# Editing a nanobody against a bacterial enamine/imine deaminase

The target was a bacterial enamine/imine deaminase, or possibly one domain of it.

Target sequence: MIERIETGERSSKIVKHNGVVYLTGQVAEGDTIQEQVQTCLDKIDALLIQAGSSREQMLRVTVWLADMDDFAGLNEVWNAWVPTGHAPARACVNAKLARDVLKVEFMVDAAYE

Starting nanobody: QVQLQESGGGLVQAGGSLRLSCAASGYSFSLYIFAWYRQAPGKEREFVAAINIDGSTKYADSVKGRFTISRDNAKNTVYLQMNSLKPEDTAVYYCAAARISEDDVDIYWGQGTQVTVSS

Predicted structure:
Amino acid sequence: MIERIETGERSSKIVKHNGVVYLTGQVAEGDTIQEQVQTCLDKIDALLIQAGSSREQMLRVTVWLADMDDFAGLNEVWNAWVPTGHAPARACVNAKLARDVLKVEFMVDAAYE
Amino acid sequence: QVQLQESGGGLVQAGGSLRLSCAASGYSFSLYIFAWYRQAPGKEREFVAAINIDGSTKYADSVKGRFTISRDNAKNTVYLQMNSLKPEDTAVYYCAAARISEDDVDIYWGQGTQVTVSS
């Protein structure tokens, strides 16, 4: 059974199926990569909590950067946030994002019980 | 819009107890997830406990069995009962609220309350 939480016209914020939580892509505004990453990670925390999951239960994380020069700034915030010993399968690649102000987008899958 | 105000912090001896409160102003309290985070000097902010809309809870391993988060929707207040306190629990404790809607994830933070546990 598929559970959908906060379903809008084009997407759901959370989709749960067969032990896996799929979070909608997260973006945030902010003047620096560090601000945007931190706000995205705060939103991901909230989404995981509502889904009955946690940072320790993340499975896959896809990160899109508008500019790969921001890789170090992304990792500064990410490395502080990720629980020791529970890093997800992460990919980080360059992509043109939906709006010019966006520096980063995260897509997160996690386990739930 | 919600505003959060923490209270109940202070100085306590190791082994003691404190109860933190987070009073929320604004409407739709029952639609929010609440969490407590803490930050010690020179350390990153860390997760402590969360309570979901349905009342289910999660705790960091370091506080399981000692801390209890609860919510009173009638009083628009979230609590953190902290028992068997250790010097390592010394930090500023922050209440956070989040509302997830089809439009966005809105996050609000309190100003923090200091907890100091002396040996």
């Amino acid at each position: 059974m598929i559970e959908r939480i906060e379903t809008g016209e084009r997407s759901s914020k959370i989709v749960k199926h067969n032990g896996v939580v799929y979070l909608t892509g997260q973006v945030a505004e902010g003047d620096t990569i560090q601000e945007q990453v931190q706000t995205c990670l705060d939103k991901i925390d909230a989404l995981l909590i509502q889904a009955g999951s946690s940072r320790e239960q993340m499975l896959r994380v896809t990160v899109w950067l508008a500019d790969m020069d921001d890789f170090a700034g992304l990792n500064e915030v990410w490395n502080a946030w990720v629980p020791t010993g529970h890093a997800p399968a992460r990919a980080c690649v360059n992509a043109k994002l939906a709006r010019d102000v966006l520096k980063v987008e995260f897509m997160v899958d996690a386990a739930y019980e | 819009q919600v505003q959060l105000q923490e209270s109940g912090g202070g100085l306590v001896q190791a082994g003691g107890s404190l109860r933190l409160s987070c009073a929320a102003s604004g409407y739709s309290f029952s639609l929010y997830i609440f969490a407590w985070y803490r930050q010690a000097p020179g350390k990153e902010r860390e997760f402590v406990a969360a309570i979901n809309i349905d009342g289910s809870t999660k705790y960091a391993d370091s506080v399981k069995g000692r801390f209890t988060i609860s919510r009173d929707n009638a009083k628009n207040t979230v609590y953190l009962q902290m028992n068997s306190l250790k010097p390592e629990d010394t930090a500023v404790y922050y209440c956070a609220a989040a509302r997830i809607s089809e439009d966005d994830v809105d996050i609000y933070w309190g100003q923090g309350t200091q907890v100091t546990v002396s040996s």

The site centered on a target helix carrying charged D42, K43 and D45, nonpolar A46, L47 and I49, and polar Q50, with E6 and K13 nearby. Numbering is sequential along each chain, not by an antibody scheme.

All structures and binding effects described here were computed, not measured. Each variant was made by editing the template, the best binder up to that point.

## Variant 1

Engineered into the template, I to N at position 33, K to N at 58 and D to S at 103 greatly loosened predicted binding. Binder I33, in CDR1, had rested against target I49 and Q50, while K58, in CDR2, had hydrogen-bonded to target Q57. No reliable pose emerged to show which edit mattered.

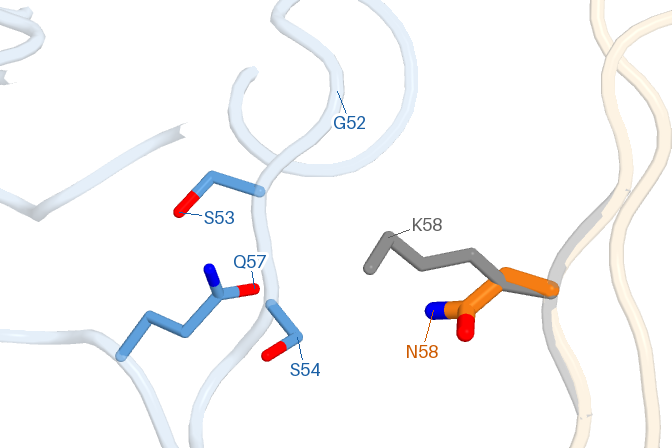
K to N at 58, overlaid on the template's pose, with the old side chain gray, the new orange, and target G52, S53, S54 and Q57 blue. The close-ups each come from a single predicted structure, whose polar contacts are dashed; the text goes by what most predictions agree on, which may be fewer bonds.

## Variant 2

The binder was modified through I to Y at position 33, D to G at 54 and K to N at 58, and its predicted affinity fell. The tyrosine lay against target A46 and I49 instead of I49 and Q50, and position 54 still made no lasting contact. Hydrogen bonds from binder position 58 to target Q57 and from binder N52 to the target Q50 backbone disappeared, perhaps outweighing new packing by binder I53.

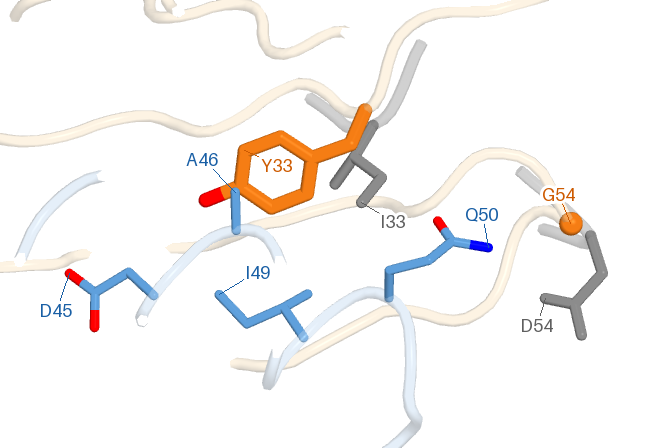
I to Y at 33 and D to G at 54, with target A46, I49 and Q50.

## Variant 3

What K to N at position 58 and I to L at 107 did was boost predicted binding. In CDR3, leucine covered target D42 and K43 as isoleucine had. Binder N58 gave up the bond to target Q57, and binder N52 stopped packing against target Q50. These contacts did not explain the gain, but the variant became the template.

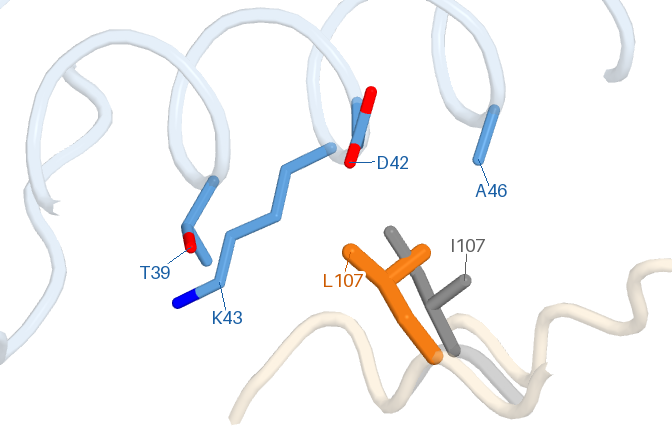
I to L at 107, with target D42, K43 and A46.

## Variant 4

When N to K at position 58, R to Y at 99 and D to T at 104 went into the binder, predicted affinity fell sharply. The pose changed: binder Y99 met target K13, and the restored lysine found no steady partner. Neutral threonine could not keep binder D104's salt bridge to target K43, though the rearrangement obscured any single cause.

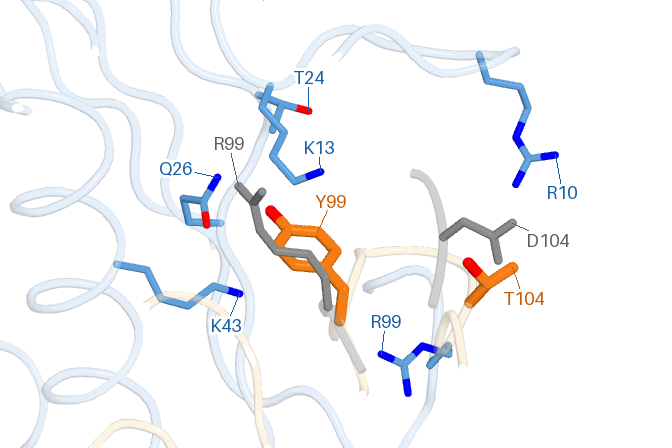
R to Y at 99 and D to T at 104, with the template overlaid on the new pose, and target R10, K13, K43 and R99.

## Variant 5

Built into the template, I to N at position 33, D to S at 103 and L to F at 107 weakened predicted binding severely. Binder I33 and L107 had both lain on the target helix, whereas D103 had only grazed target K13. Without a dependable pose, the loss went unexplained.

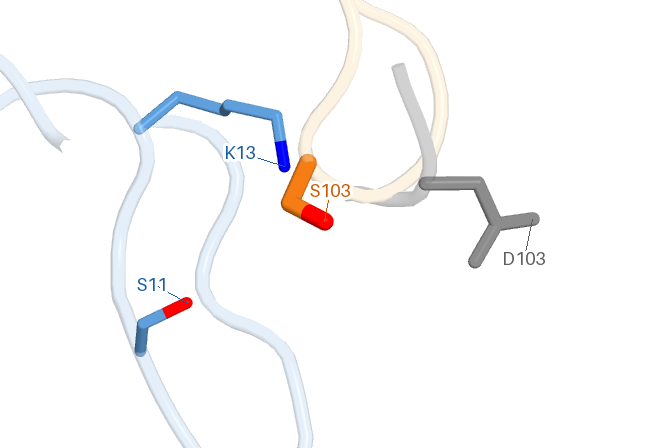
D to S at 103, overlaid on the template's pose, with target S11 and K13.

## Variant 6

Through I to S at position 53, A to R at 98 and L to G at 107, the binder's computed affinity dropped steeply. It could not be placed with confidence. Glycine removed the side chain covering target D42 and K43, and arginine may have been too bulky beside target A46.

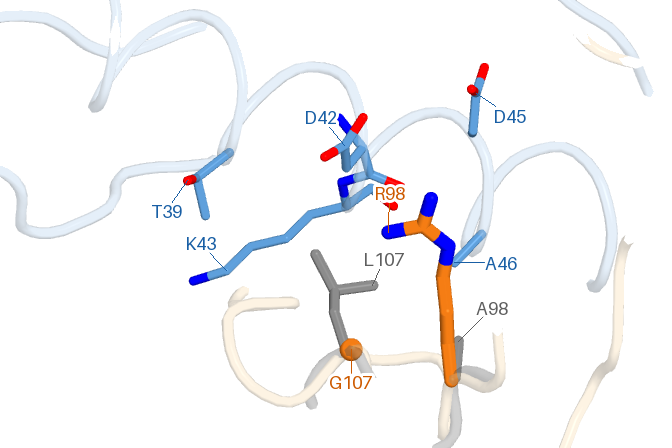
L to G at 107 and A to R at 98, overlaid on the template's pose, with target D42, K43 and A46.

## Variant 7

What A to L at position 98 and S to Y at 101 did was greatly reduce predicted binding. Binder A98 had brushed target A46, and binder S101 had brushed target E6 and K13. Larger side chains may have crowded these spots, but there was no trustworthy pose to check.

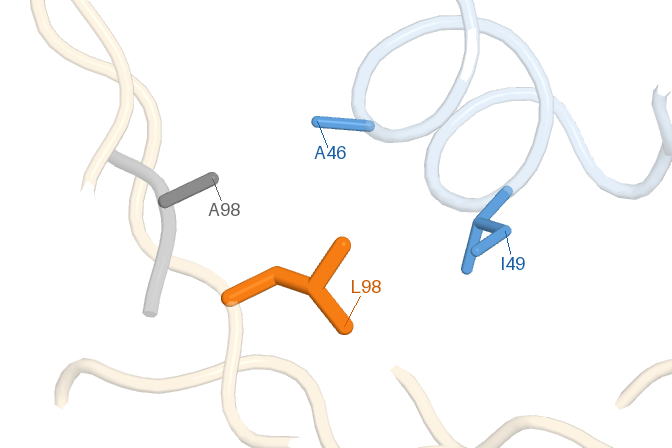
A to L at 98, with target A46 and I49.

## Variant 8

When I to N at position 33, D to L at 106 and L to F at 107 were put in, predicted affinity rose, giving a new template. Binder N33 traded packing for a hydrogen bond to target Q50, a natural pairing of amides. The broad ring of binder F107 lay across target D42, D45 and A46, and binder L106 just reached that alanine. Binder A35 and Y37 gained packing against target I49, while binder D104 lost its salt bridge and binder E44 left target A80.

Variant 5 had shared the edits at 33 and 107, so the difference lay in changing D106, keeping D103, or both.

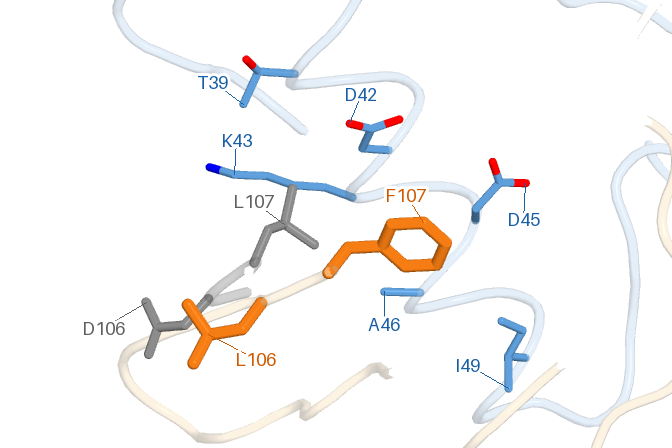
L to F at 107 and D to L at 106, with target D42, D45 and A46.

## Variant 9

Engineered into the template, N to Q at positions 33 and 52 and V to Q at 105 drastically loosened predicted binding. No convincing pose remained. Longer amides may have misplaced the hydrogen bonds to target I49 and Q50, and glutamine may have been too polar for valine's place against target K13, K43 and L47.

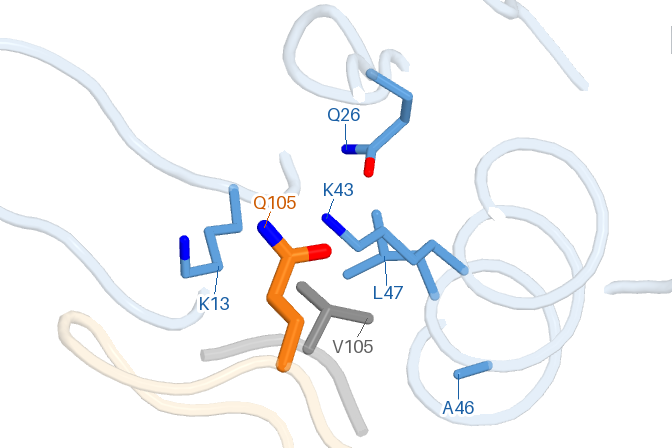
V to Q at 105, with target K13, K43 and L47.

## Variant 10

The binder was altered through N to T at position 33, R to E at 99 and F to L at 107, and its modelled affinity plunged. The pose was uncertain. Binder R99 had lacked a stable partner, so losing the amide at target Q50 or the ring on the helix seemed plausible causes, though the charge reversal could also have mattered.

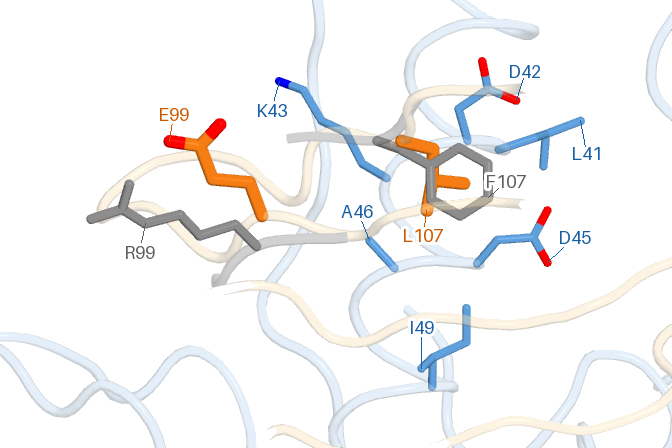
F to L at 107 and R to E at 99, overlaid on the template's pose, with target D42, D45 and A46.

## Variant 11

What N to P at position 33, I to T at 53 and R to Y at 99 did was cut predicted binding heavily. Of the replaced residues, only N33 had steadily engaged the target. Proline could not reproduce its hydrogen bond and may have strained the backbone, although no reliable pose confirmed this.

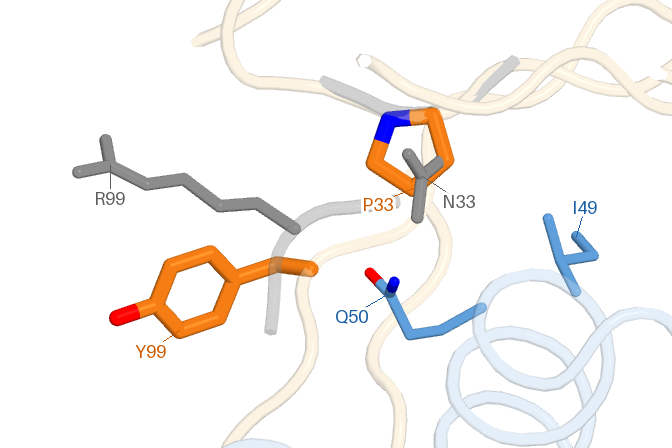
R to Y at 99 and N to P at 33, overlaid on the template's pose, with target I49 and Q50.

## Variant 12

When I to Q at position 100 and V to E at 105 were introduced, expected affinity fell a long way. Binder I100 had nestled among target E6, K13, A46, L47 and Q50, and binder V105 had shared that leucine. Burying polar groups there was probably costly, and no credible pose resulted.

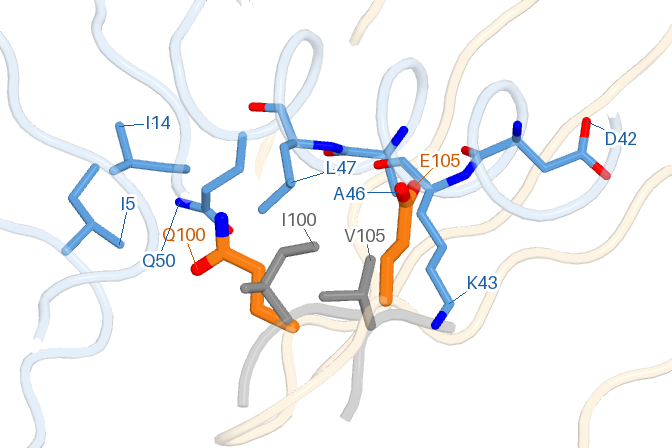
I to Q at 100 and V to E at 105, overlaid on the template's pose, with target K43, A46, L47 and Q50.

## Variant 13

Added to the template, E to R at position 102, D to N at 104 and F to N at 107 greatly weakened predicted binding. The pose was unresolved. Binder E102 had held target E6 and K13 through backbone hydrogen bonds. A more positive loop near that lysine, or loss of the ring at 107, might have been responsible.

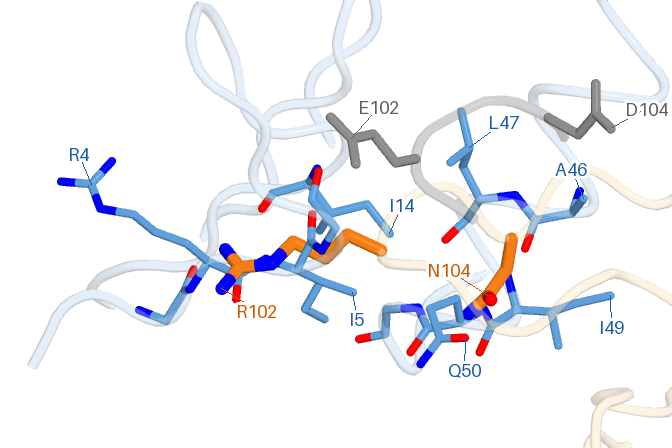
E to R at 102 and D to N at 104, overlaid on the template's pose, with target E6, L47 and Q50.

## Variant 14

Through N to S at position 52 and L to I at 106, the binder's predicted affinity declined. Isoleucine skimmed target A46 just as leucine had. The shorter serine lost asparagine's hydrogen bonds to the backbone of target I49 and Q50, making it the likelier cause.

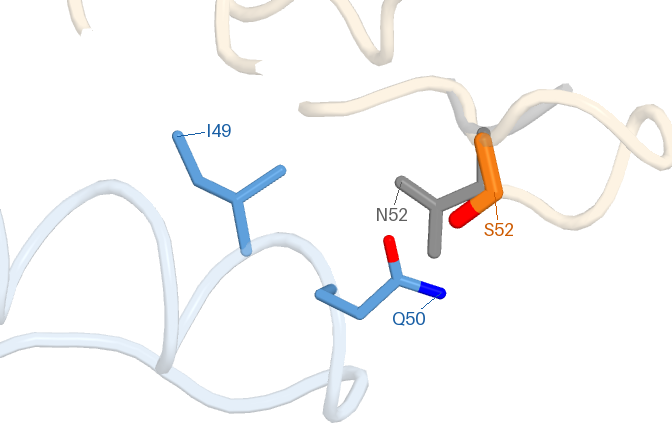
N to S at 52, with target I49 and Q50.

## Variant 15

What S to N at position 101 and F to Q at 107 did was sharply reduce computed binding. No clear pose emerged. Binder S101 had made only light contact, so the more probable cause was exchanging the ring over target D42, D45 and A46 for a flexible, polar side chain.

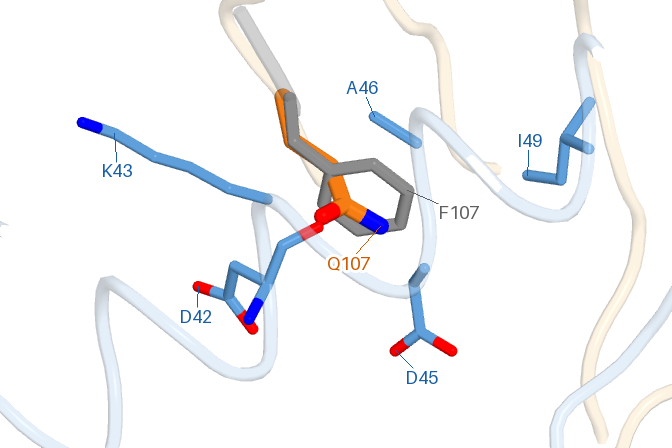
F to Q at 107, overlaid on the template's pose, with target D42, D45 and A46.

## Variant 16

When N to Q at position 33, I to H at 100 and S to N at 101 entered the binder, predicted affinity fell steeply. Histidine's polar ring may have fitted poorly against target A46 and L47. However, the pose was unreliable, and both other edits had appeared in earlier large losses.

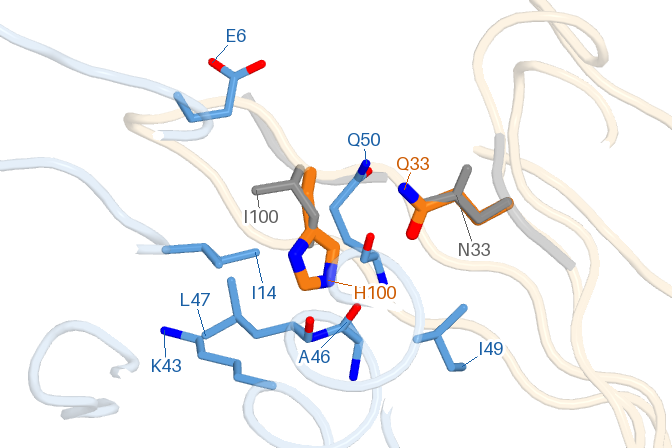
I to H at 100 and N to Q at 33, overlaid on the template's pose, with target A46, L47 and Q50.

## Variant 17

Engineered into the template, S to K at position 101, D to S at 103 and L to T at 106 tightened predicted binding, and all were kept. Binder K101 still only grazed target E6 and K13, binder T106 grazed target A46, and position 103 lost its faint contact. The contacts offered no clear explanation.

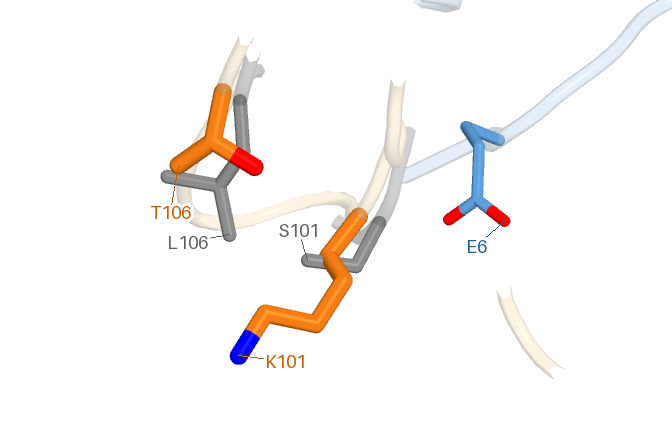
S to K at 101 and L to T at 106, with target E6.

## What this target wants from a binder

Variant 17 was the best design, predicted to bind far better than the start. It carried N33, N58, K101, S103, T106 and F107, accumulated from variants 3, 8 and 17.

Final sequence: QVQLQESGGGLVQAGGSLRLSCAASGYSFSLYNFAWYRQAPGKEREFVAAINIDGSTNYADSVKGRFTISRDNAKNTVYLQMNSLKPEDTAVYYCAAARIKESDVTFYWGQGTQVTVSS

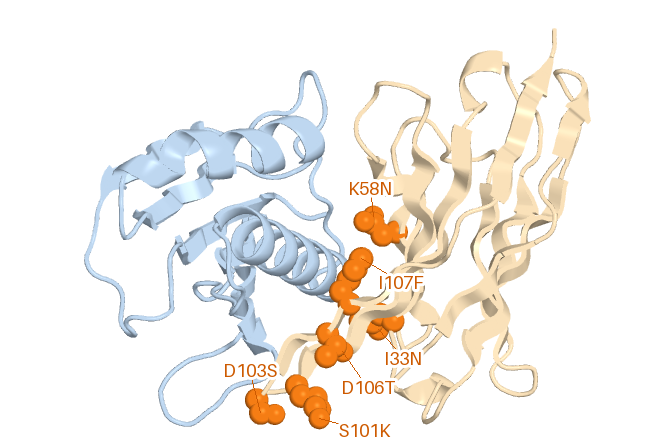
The final complex, with the target pale blue, the binder pale orange and side chains differing from the start as orange spheres.

The predictions favored a nonpolar CDR3 core: binder I100 and V105 around target L47, and F107 over target D42, D45 and A46. Beside it they favored short amides, with binder N33 hydrogen-bonding to target Q50, N52 to the backbone of target I49, and N58 to that of target G52 and S53. Binder A35, Y37 and A50 surrounded target I49, and the binder's E102 backbone held target E6 and K13. Unedited framework residues 44 to 47 extended the final interface to target S54 to E56 and W81 to T84.

The predictions disfavored variants with polar residues at binder positions 100, 105 or 107, bulk at 98, or replacements for N52, although these edits always came with others. Lightly engaged positions 101, 103 and 106 could accept change, depending on context: N33, S103 and F107 accompanied a large predicted loss in variant 5, yet all belonged to the final design.